# Designing a minibinder against a transglycosylase SLT domain

The surface covered by the binder is built around one helix of the target, a transglycosylase SLT domain-containing protein from an Acidimicrobiia bacterium. A short strand and its adjoining loops lie to one side, and the end of another helix lies to the other. The binder, 87 residues long, meets this surface mainly with its β-strands and their loops.

Target sequence: MSAVMLGALSYMSASSQSIYPAEVERWRALVLEVFPEDEVHDVLSVMECESYGDPSVRYMEEWGQESVGLLQINEGWLTGWGDEEWAVRGHDGQSVNLEDPSTNLRAAAFIRHYERVNEKDDWSQWACQP

Starting binder: MKVDELIEEVREAILNNEDKVDFEDGDKKIEVYILKTPHIILIIKINGKVFPSIELMLKKFEDEEEYIDDVLDNFKDRLLKALEKVK

Computed backbone of the complex, before any changes:
Amino acid sequence: MSAVMLGALSYMSASSQSIYPAEVERWRALVLEVFPEDEVHDVLSVMECESYGDPSVRYMEEWGQESVGLLQINEGWLTGWGDEEWAVRGHDGQSVNLEDPSTNLRAAAFIRHYERVNEKDDWSQWACQP
Amino acid sequence: MKVDELIEEVREAILNNEDKVDFEDGDKKIEVYILKTPHIILIIKINGKVFPSIELMLKKFEDEEEYIDDVLDNFKDRLLKALEKVK
């Protein structure tokens, strides 16, 4: 075993040493592009429970809207739950594709920051908790 | 109105990795909450009321200064709309 492998084993940072499935672990680099480094564990934990790392997962909620993608963002956010001022929108009116991994994670980061500003638990909008 | 002064305080806070700007303008207490992920997320609170500034920055920027300028242009538009609603 090389010195590089020994370092990886002692730190538990390699995907083969991860507590997450490979399907989820593959998104670590993208999560780091969107969330602070110290939150990556929480994000991957929620992702595993919500979608198992599948960006195409859709779940029809009881109220008739779908939750979509890696972090299961509800499509109600795209209309602001009936209040256009709260709608998650793309810059300059670009359409928002919640199946796009980067877009899904960015929407989640915004929603979570909004929860924090309202003095709620960071993950209160998610059934799965880190 | 001192909108440009607030915008410059927010720019400085982003550059100094601060997470909040408090600003007073007459009878308005403005709080700007800053989350600096690889993306910059700003949320406005005026006299305790949260005003959404929810637009996803789907555009890639190679220059941090250009990115911050774009973020602040969007923020300014949102701030002006929020100020109109407080009256």

All structures and verdicts on binding come from predictions of the interface, and none has been tested experimentally. Each mutant carries one mutation in the binder and is compared with the incumbent, the best design up to that point.

## 1. R78E

R78, in the binder's second helix, has no lasting contact with the target. Reversing its charge is predicted to be harmless, and the starting design remains the incumbent. E78 forms a salt bridge with target R89, and binder E55 meets target H91, but neither brings a clear gain.

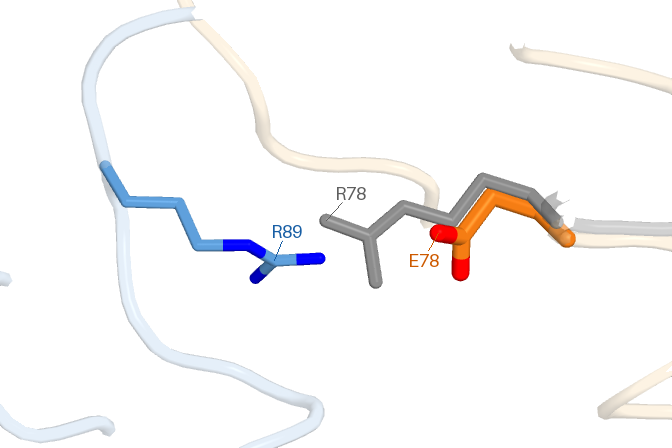
R78E beside target R89, with the old side chain in gray, the new one in orange and target residues in blue. The close-ups each come from a single predicted structure, whose polar contacts are dashed; some don't hold up in repeat predictions, and the text doesn't count them.

## 2. F61Y

Loop residue F61 makes no regular contact with the target. With tyrosine here the modelled interface improves, and the mutant becomes the incumbent. Y61 also stays clear, but binder M57 and K59 gain backbone hydrogen bonds to target R106 and Q94, respectively. The added hydroxyl may act indirectly, by settling the loop.

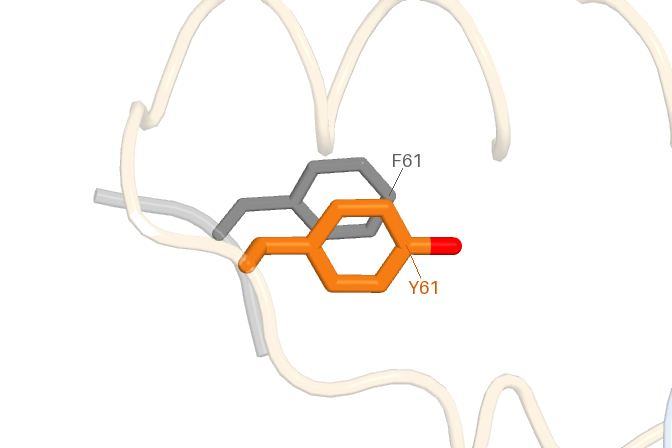
F61Y, with no target residue near enough to draw.

## 3. L58F

In the same loop, L58 rests against target Q94. Phenylalanine leaves the modelled interface about as good as before and is not adopted. The ring reaches target G90, V96 and T103 as well as Q94, but losses elsewhere, including the backbone pairing of binder I54 with target R89, may cancel that benefit.

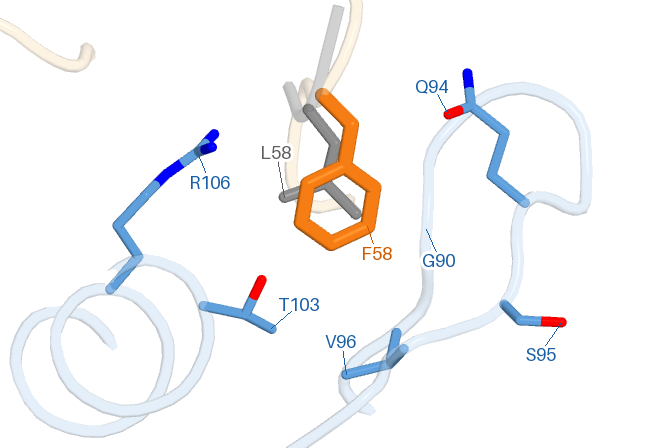
L58F with target G90, Q94, S95, V96, T103 and R106.

## 4. K45V

K45, on the third strand, only grazes target V117 and E119. Valine is predicted to be harmful, so lysine stays. The mutant cannot be placed on the target with confidence, which leaves the cause uncertain.

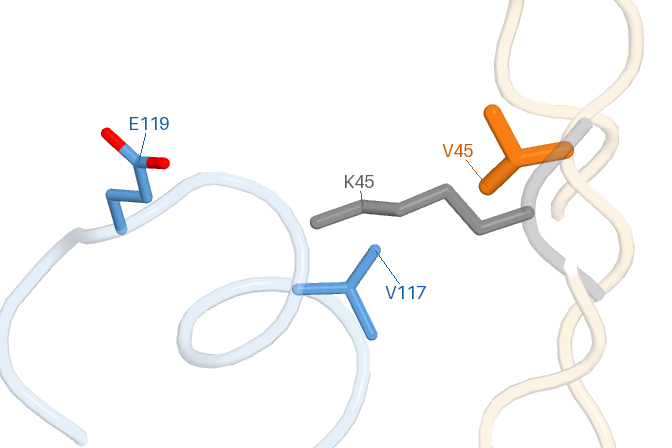
K45V near target V117 and E119.

## 5. P38D

P38 sits in the loop between the second and third strands, against target E33. Aspartate improves the modelled interface greatly, giving a new incumbent that carries F61Y and P38D. D38 makes a backbone-to-backbone hydrogen bond with E33, and binder T37 also bonds to the E33 backbone. Proline lacks an amide hydrogen, so replacing it probably helps the loop engage this helix end, despite bringing like charges together.

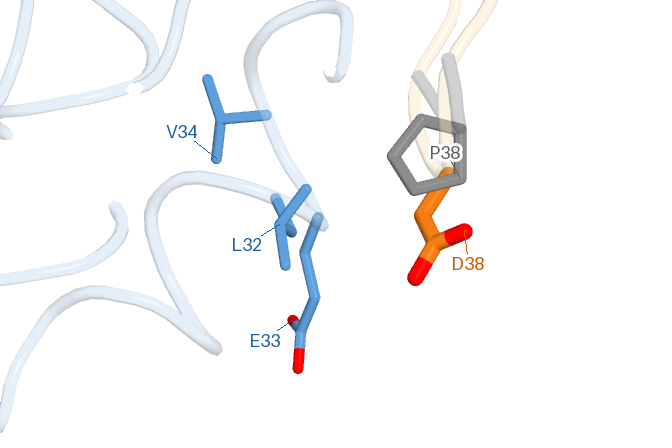
P38D beside target L32, E33 and V34.

## 6. I54V

On the fourth strand, I54 packs against target V88 and F110 and pairs its backbone with target R89. When it is shortened to valine, the modelled interface deteriorates sharply, and the incumbent stands. V54 keeps no stable contact. Isoleucine's extra carbon may be needed to fill the hydrophobic patch and hold the strands together.

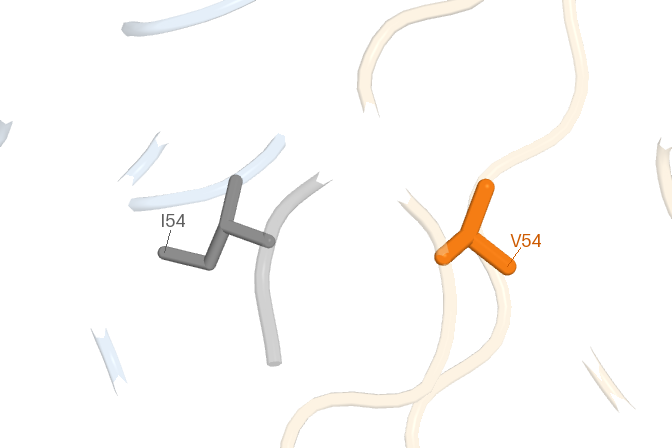
I54V, with the old binder laid onto the new pose and no target residue near enough to draw.

## 7. H39Q

Loop residue H39 touches target V34 and R106 and hydrogen-bonds to the latter. Glutamine is predicted to be very harmful and is rejected. Q39 bonds to the R106 backbone but leaves V34, while the bonds from binder T37 to target E33 and binder M57 to R106 disappear. The histidine ring plausibly braces the loop in a way that a flexible amide cannot.

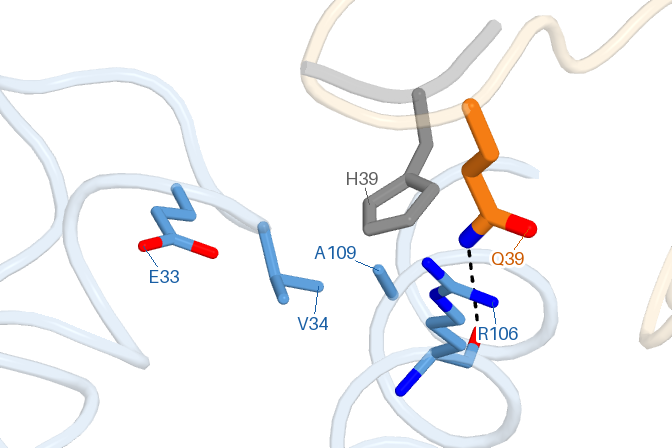
H39Q with target E33, V34, R106 and A109.

## 8. L58F

This mutation is now made in the incumbent carrying D38, where L58 both packs against target Q94 and bonds to it through its backbone. The modelled interface deteriorates badly, and leucine is retained. F58 touches target G90, Q94, T103 and R106, but the hydrogen bond goes, as does the contact of binder N74 with target H91. The earlier incumbent had no such bond at L58 to lose, which may explain the different outcomes.

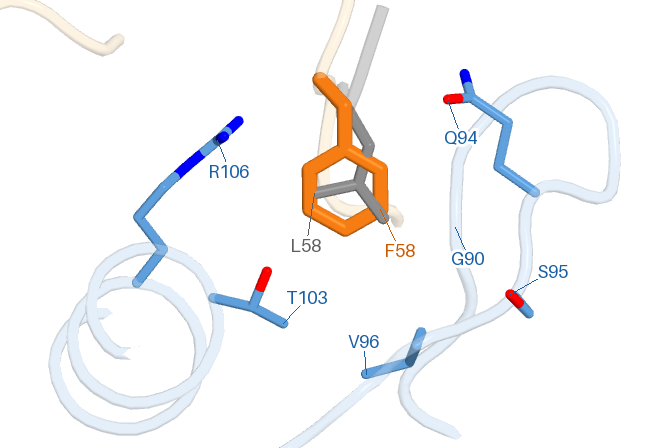
L58F in the D38 background, with target G90, Q94, S95, V96, T103 and R106.

## 9. L56S

L56, on the fourth strand, packs among target V88, R106, A107 and F110, and its backbone pairs with target R89 and H91. Serine is predicted to be severely harmful and is discarded. No reliable pose emerges, but a small polar side chain would presumably leave this largely hydrophobic pocket unfilled.

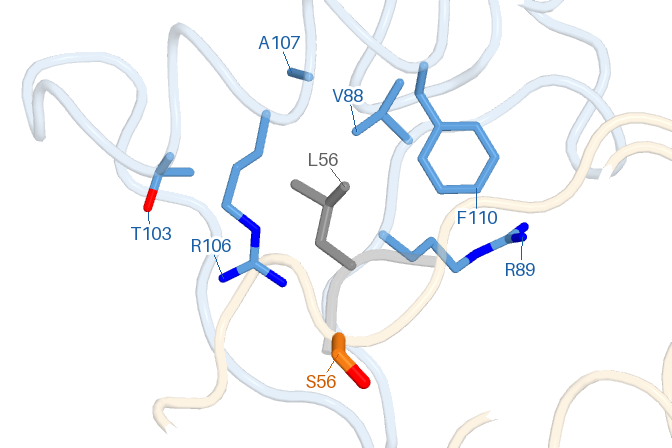
L56S laid onto the earlier design's pose, with target V88, R89, T103, R106, A107 and F110.

## 10. P52Q

In the loop before the fourth strand, P52 lies against target E85, W86 and Y114. The modelled interface deteriorates with glutamine, so proline stays. Q52 trades those partners for target F110, suggesting that proline's compact, nonpolar ring better suits the aromatic surface.

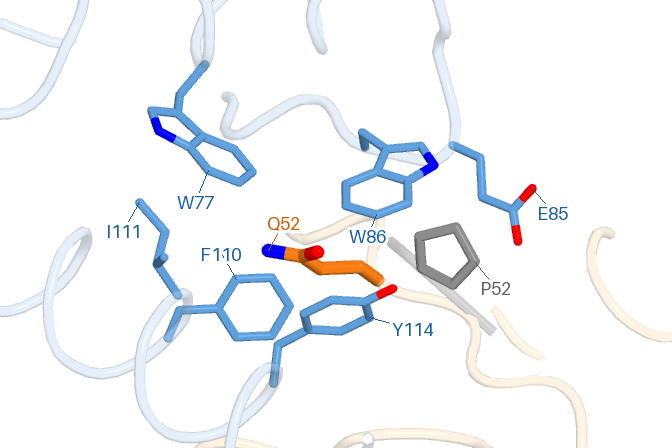
P52Q with target W77, E85, W86, F110, I111 and Y114.

## 11. L35I

L35, on the second strand, contacts target P36 and H113. Its isomer isoleucine is predicted to be strongly harmful and is not kept. I35 retains only H113, while binder H39 leaves target V34 and binder L58 loses its bond to target Q94. Branching closer to the backbone may spoil the fit and shift the binder.

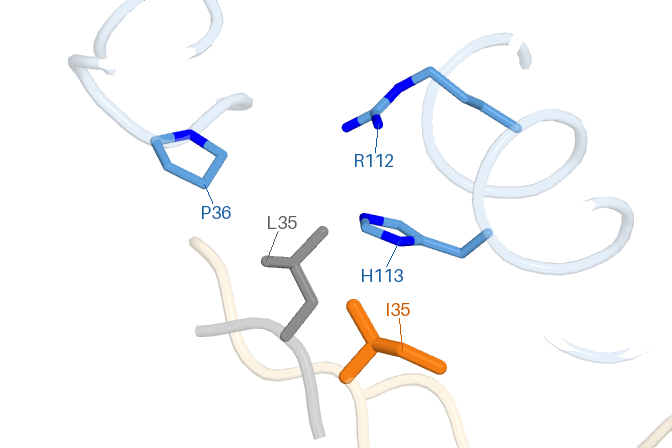
L35I near target P36, R112 and H113.

## 12. D38N

D38 packs against target E33 and bonds to its backbone, with their negative charges close together. The neutral asparagine is predicted to be harmful, and aspartate remains. N38 keeps both packing and bond while removing the apparent repulsion, so the contacts do not explain the preference.

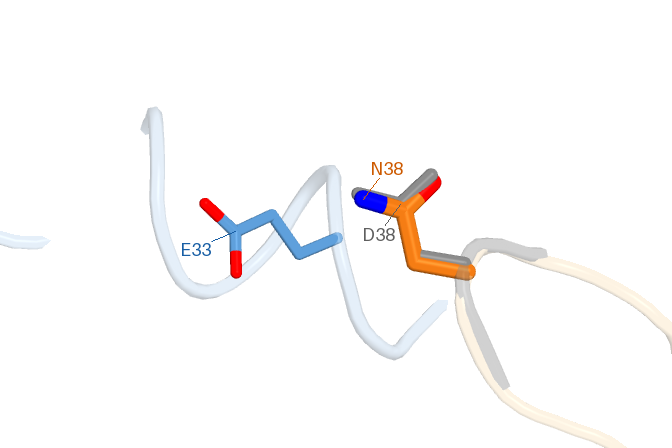
D38N beside target E33.

## 13. M57V

Just after the fourth strand, M57 rests on target H91 and makes a backbone hydrogen bond to target R106. Under valine the modelled interface deteriorates markedly, and the incumbent is unchanged. V57 still touches H91 but loses the bond, perhaps because β-branching constrains the backbone. New salt bridges, from binder D38 to R106 and binder K59 to target D92, do not compensate.

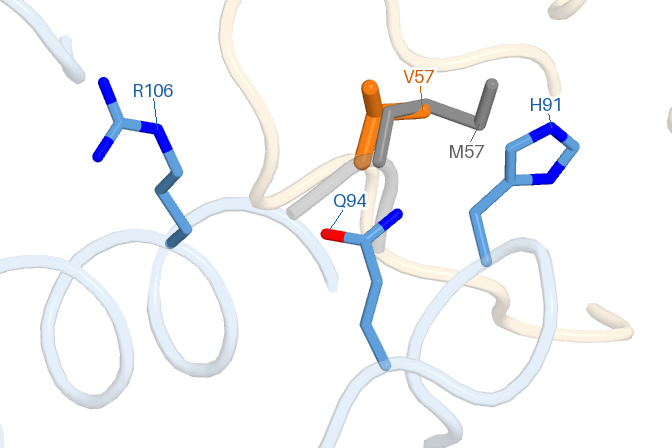
M57V with target H91, Q94 and R106.

## 14. S53M

Loop residue S53 has only glancing contact with target E85 and F110. Methionine is predicted to be harmful and is dropped. M53 is equally marginal to the interface, so its contacts offer no clear reason.

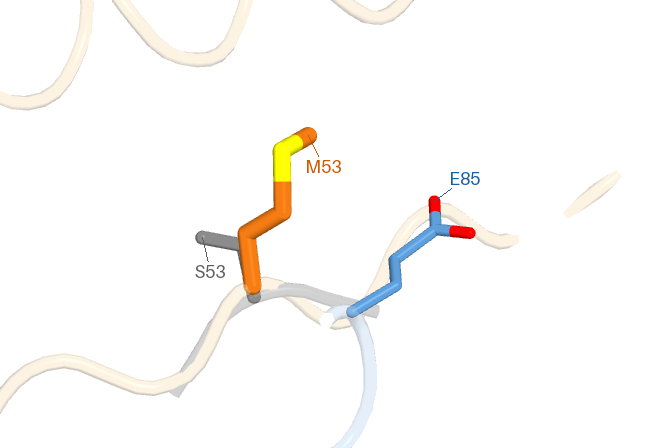
S53M near target E85.

## 15. K59H

K59 hydrogen-bonds to target Q94 through its loop backbone. Histidine causes a large deterioration in the modelled interface, and lysine is kept. H59 still bonds to Q94, but binder M57 and L58 lose their backbone bonds to the target, and binder H39 leaves target V34. The loop as a whole appears to be disturbed.

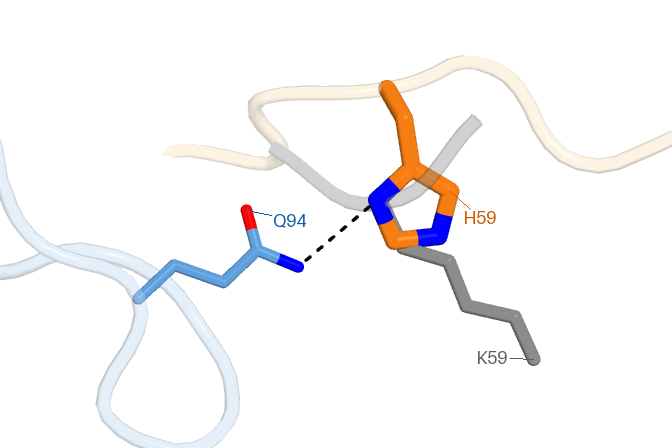
K59H beside target Q94.

## 16. L42F

L42, on the third strand, has no persistent target contact. Phenylalanine is predicted to be highly harmful, leaving the incumbent in place. F42 just brushes target F110, while binder L35 and T37 lose target P36 and T37 loses its bond to target E33. The bulkier ring may distort the binder's own packing.

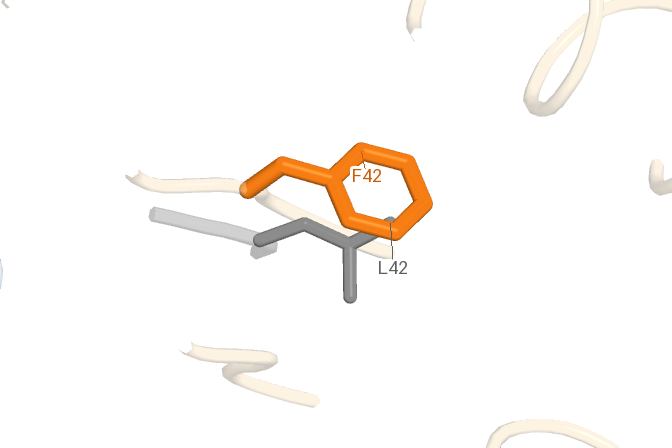
L42F, with no target residue near enough to draw.

## 17. Y33F

Y33, on the binder's second strand, packs against target V117. Removing its hydroxyl is predicted to be helpful, and this mutant becomes the incumbent. F33 has the same partner, so the contacts do not account for the gain, although a wholly nonpolar ring may suit valine better.

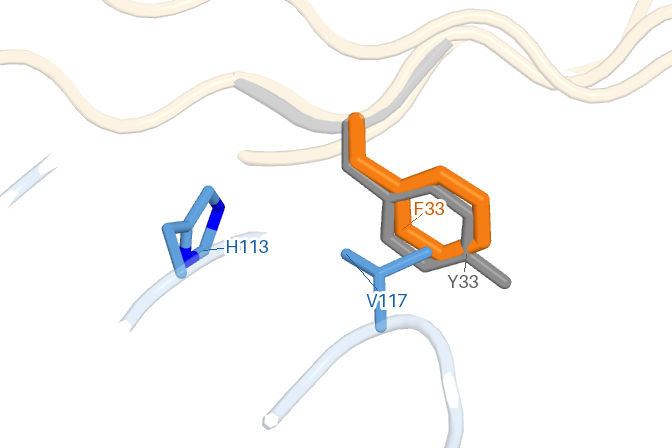
Y33F with target H113 and V117.

## What the target asks of a binder

The best design combines Y33F, P38D and F61Y. Its interface is modelled with confidence and predicted to be far better than that of the start.

Final binder: MKVDELIEEVREAILNNEDKVDFEDGDKKIEVFILKTDHIILIIKINGKVFPSIELMLKKYEDEEEYIDDVLDNFKDRLLKALEKVK

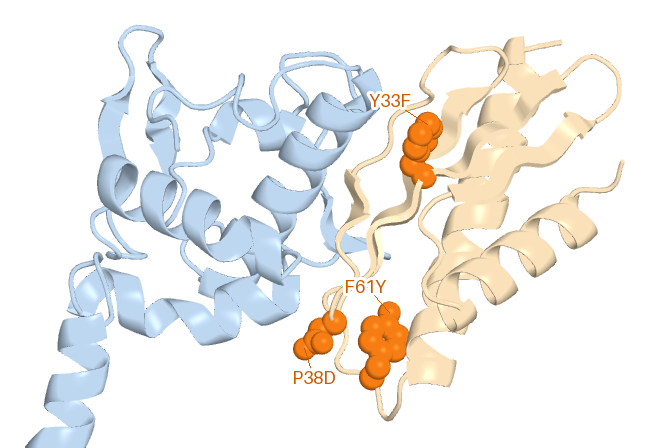
The final complex, with the target in pale blue, the binder in pale orange and the side chains that differ from the start as orange spheres.

The predictions favor a well-fitted hydrophobic face. Binder I54 and L56 cover target V88 and F110 while pairing their backbones with the target strand at R89 to H91, and neither tolerates the smaller replacement tried. Binder F33, L35 and P52 extend the face over target V117, H113 and W86, respectively. Binder I41 and I43 also lie along the central helix, but were not varied.

At the edges, the models favor loops that can make backbone hydrogen bonds. Aspartate at binder position 38 and histidine at 39 suit the surface around target E33, V34 and R106. Binder M57, L58 and K59 hold target R106 and Q94, apparently with indirect help from binder Y61.

The predictions argue against β-branched residues at binder positions 35, 45 and 57, and against added bulk at 42, 53 and, once its loop is bonded, 58. They also give little reason to chase extra contacts: the salt bridge between binder D38 and target R106 appears only in much poorer mutants. Preserving the packing and the backbone bonds seems to matter more.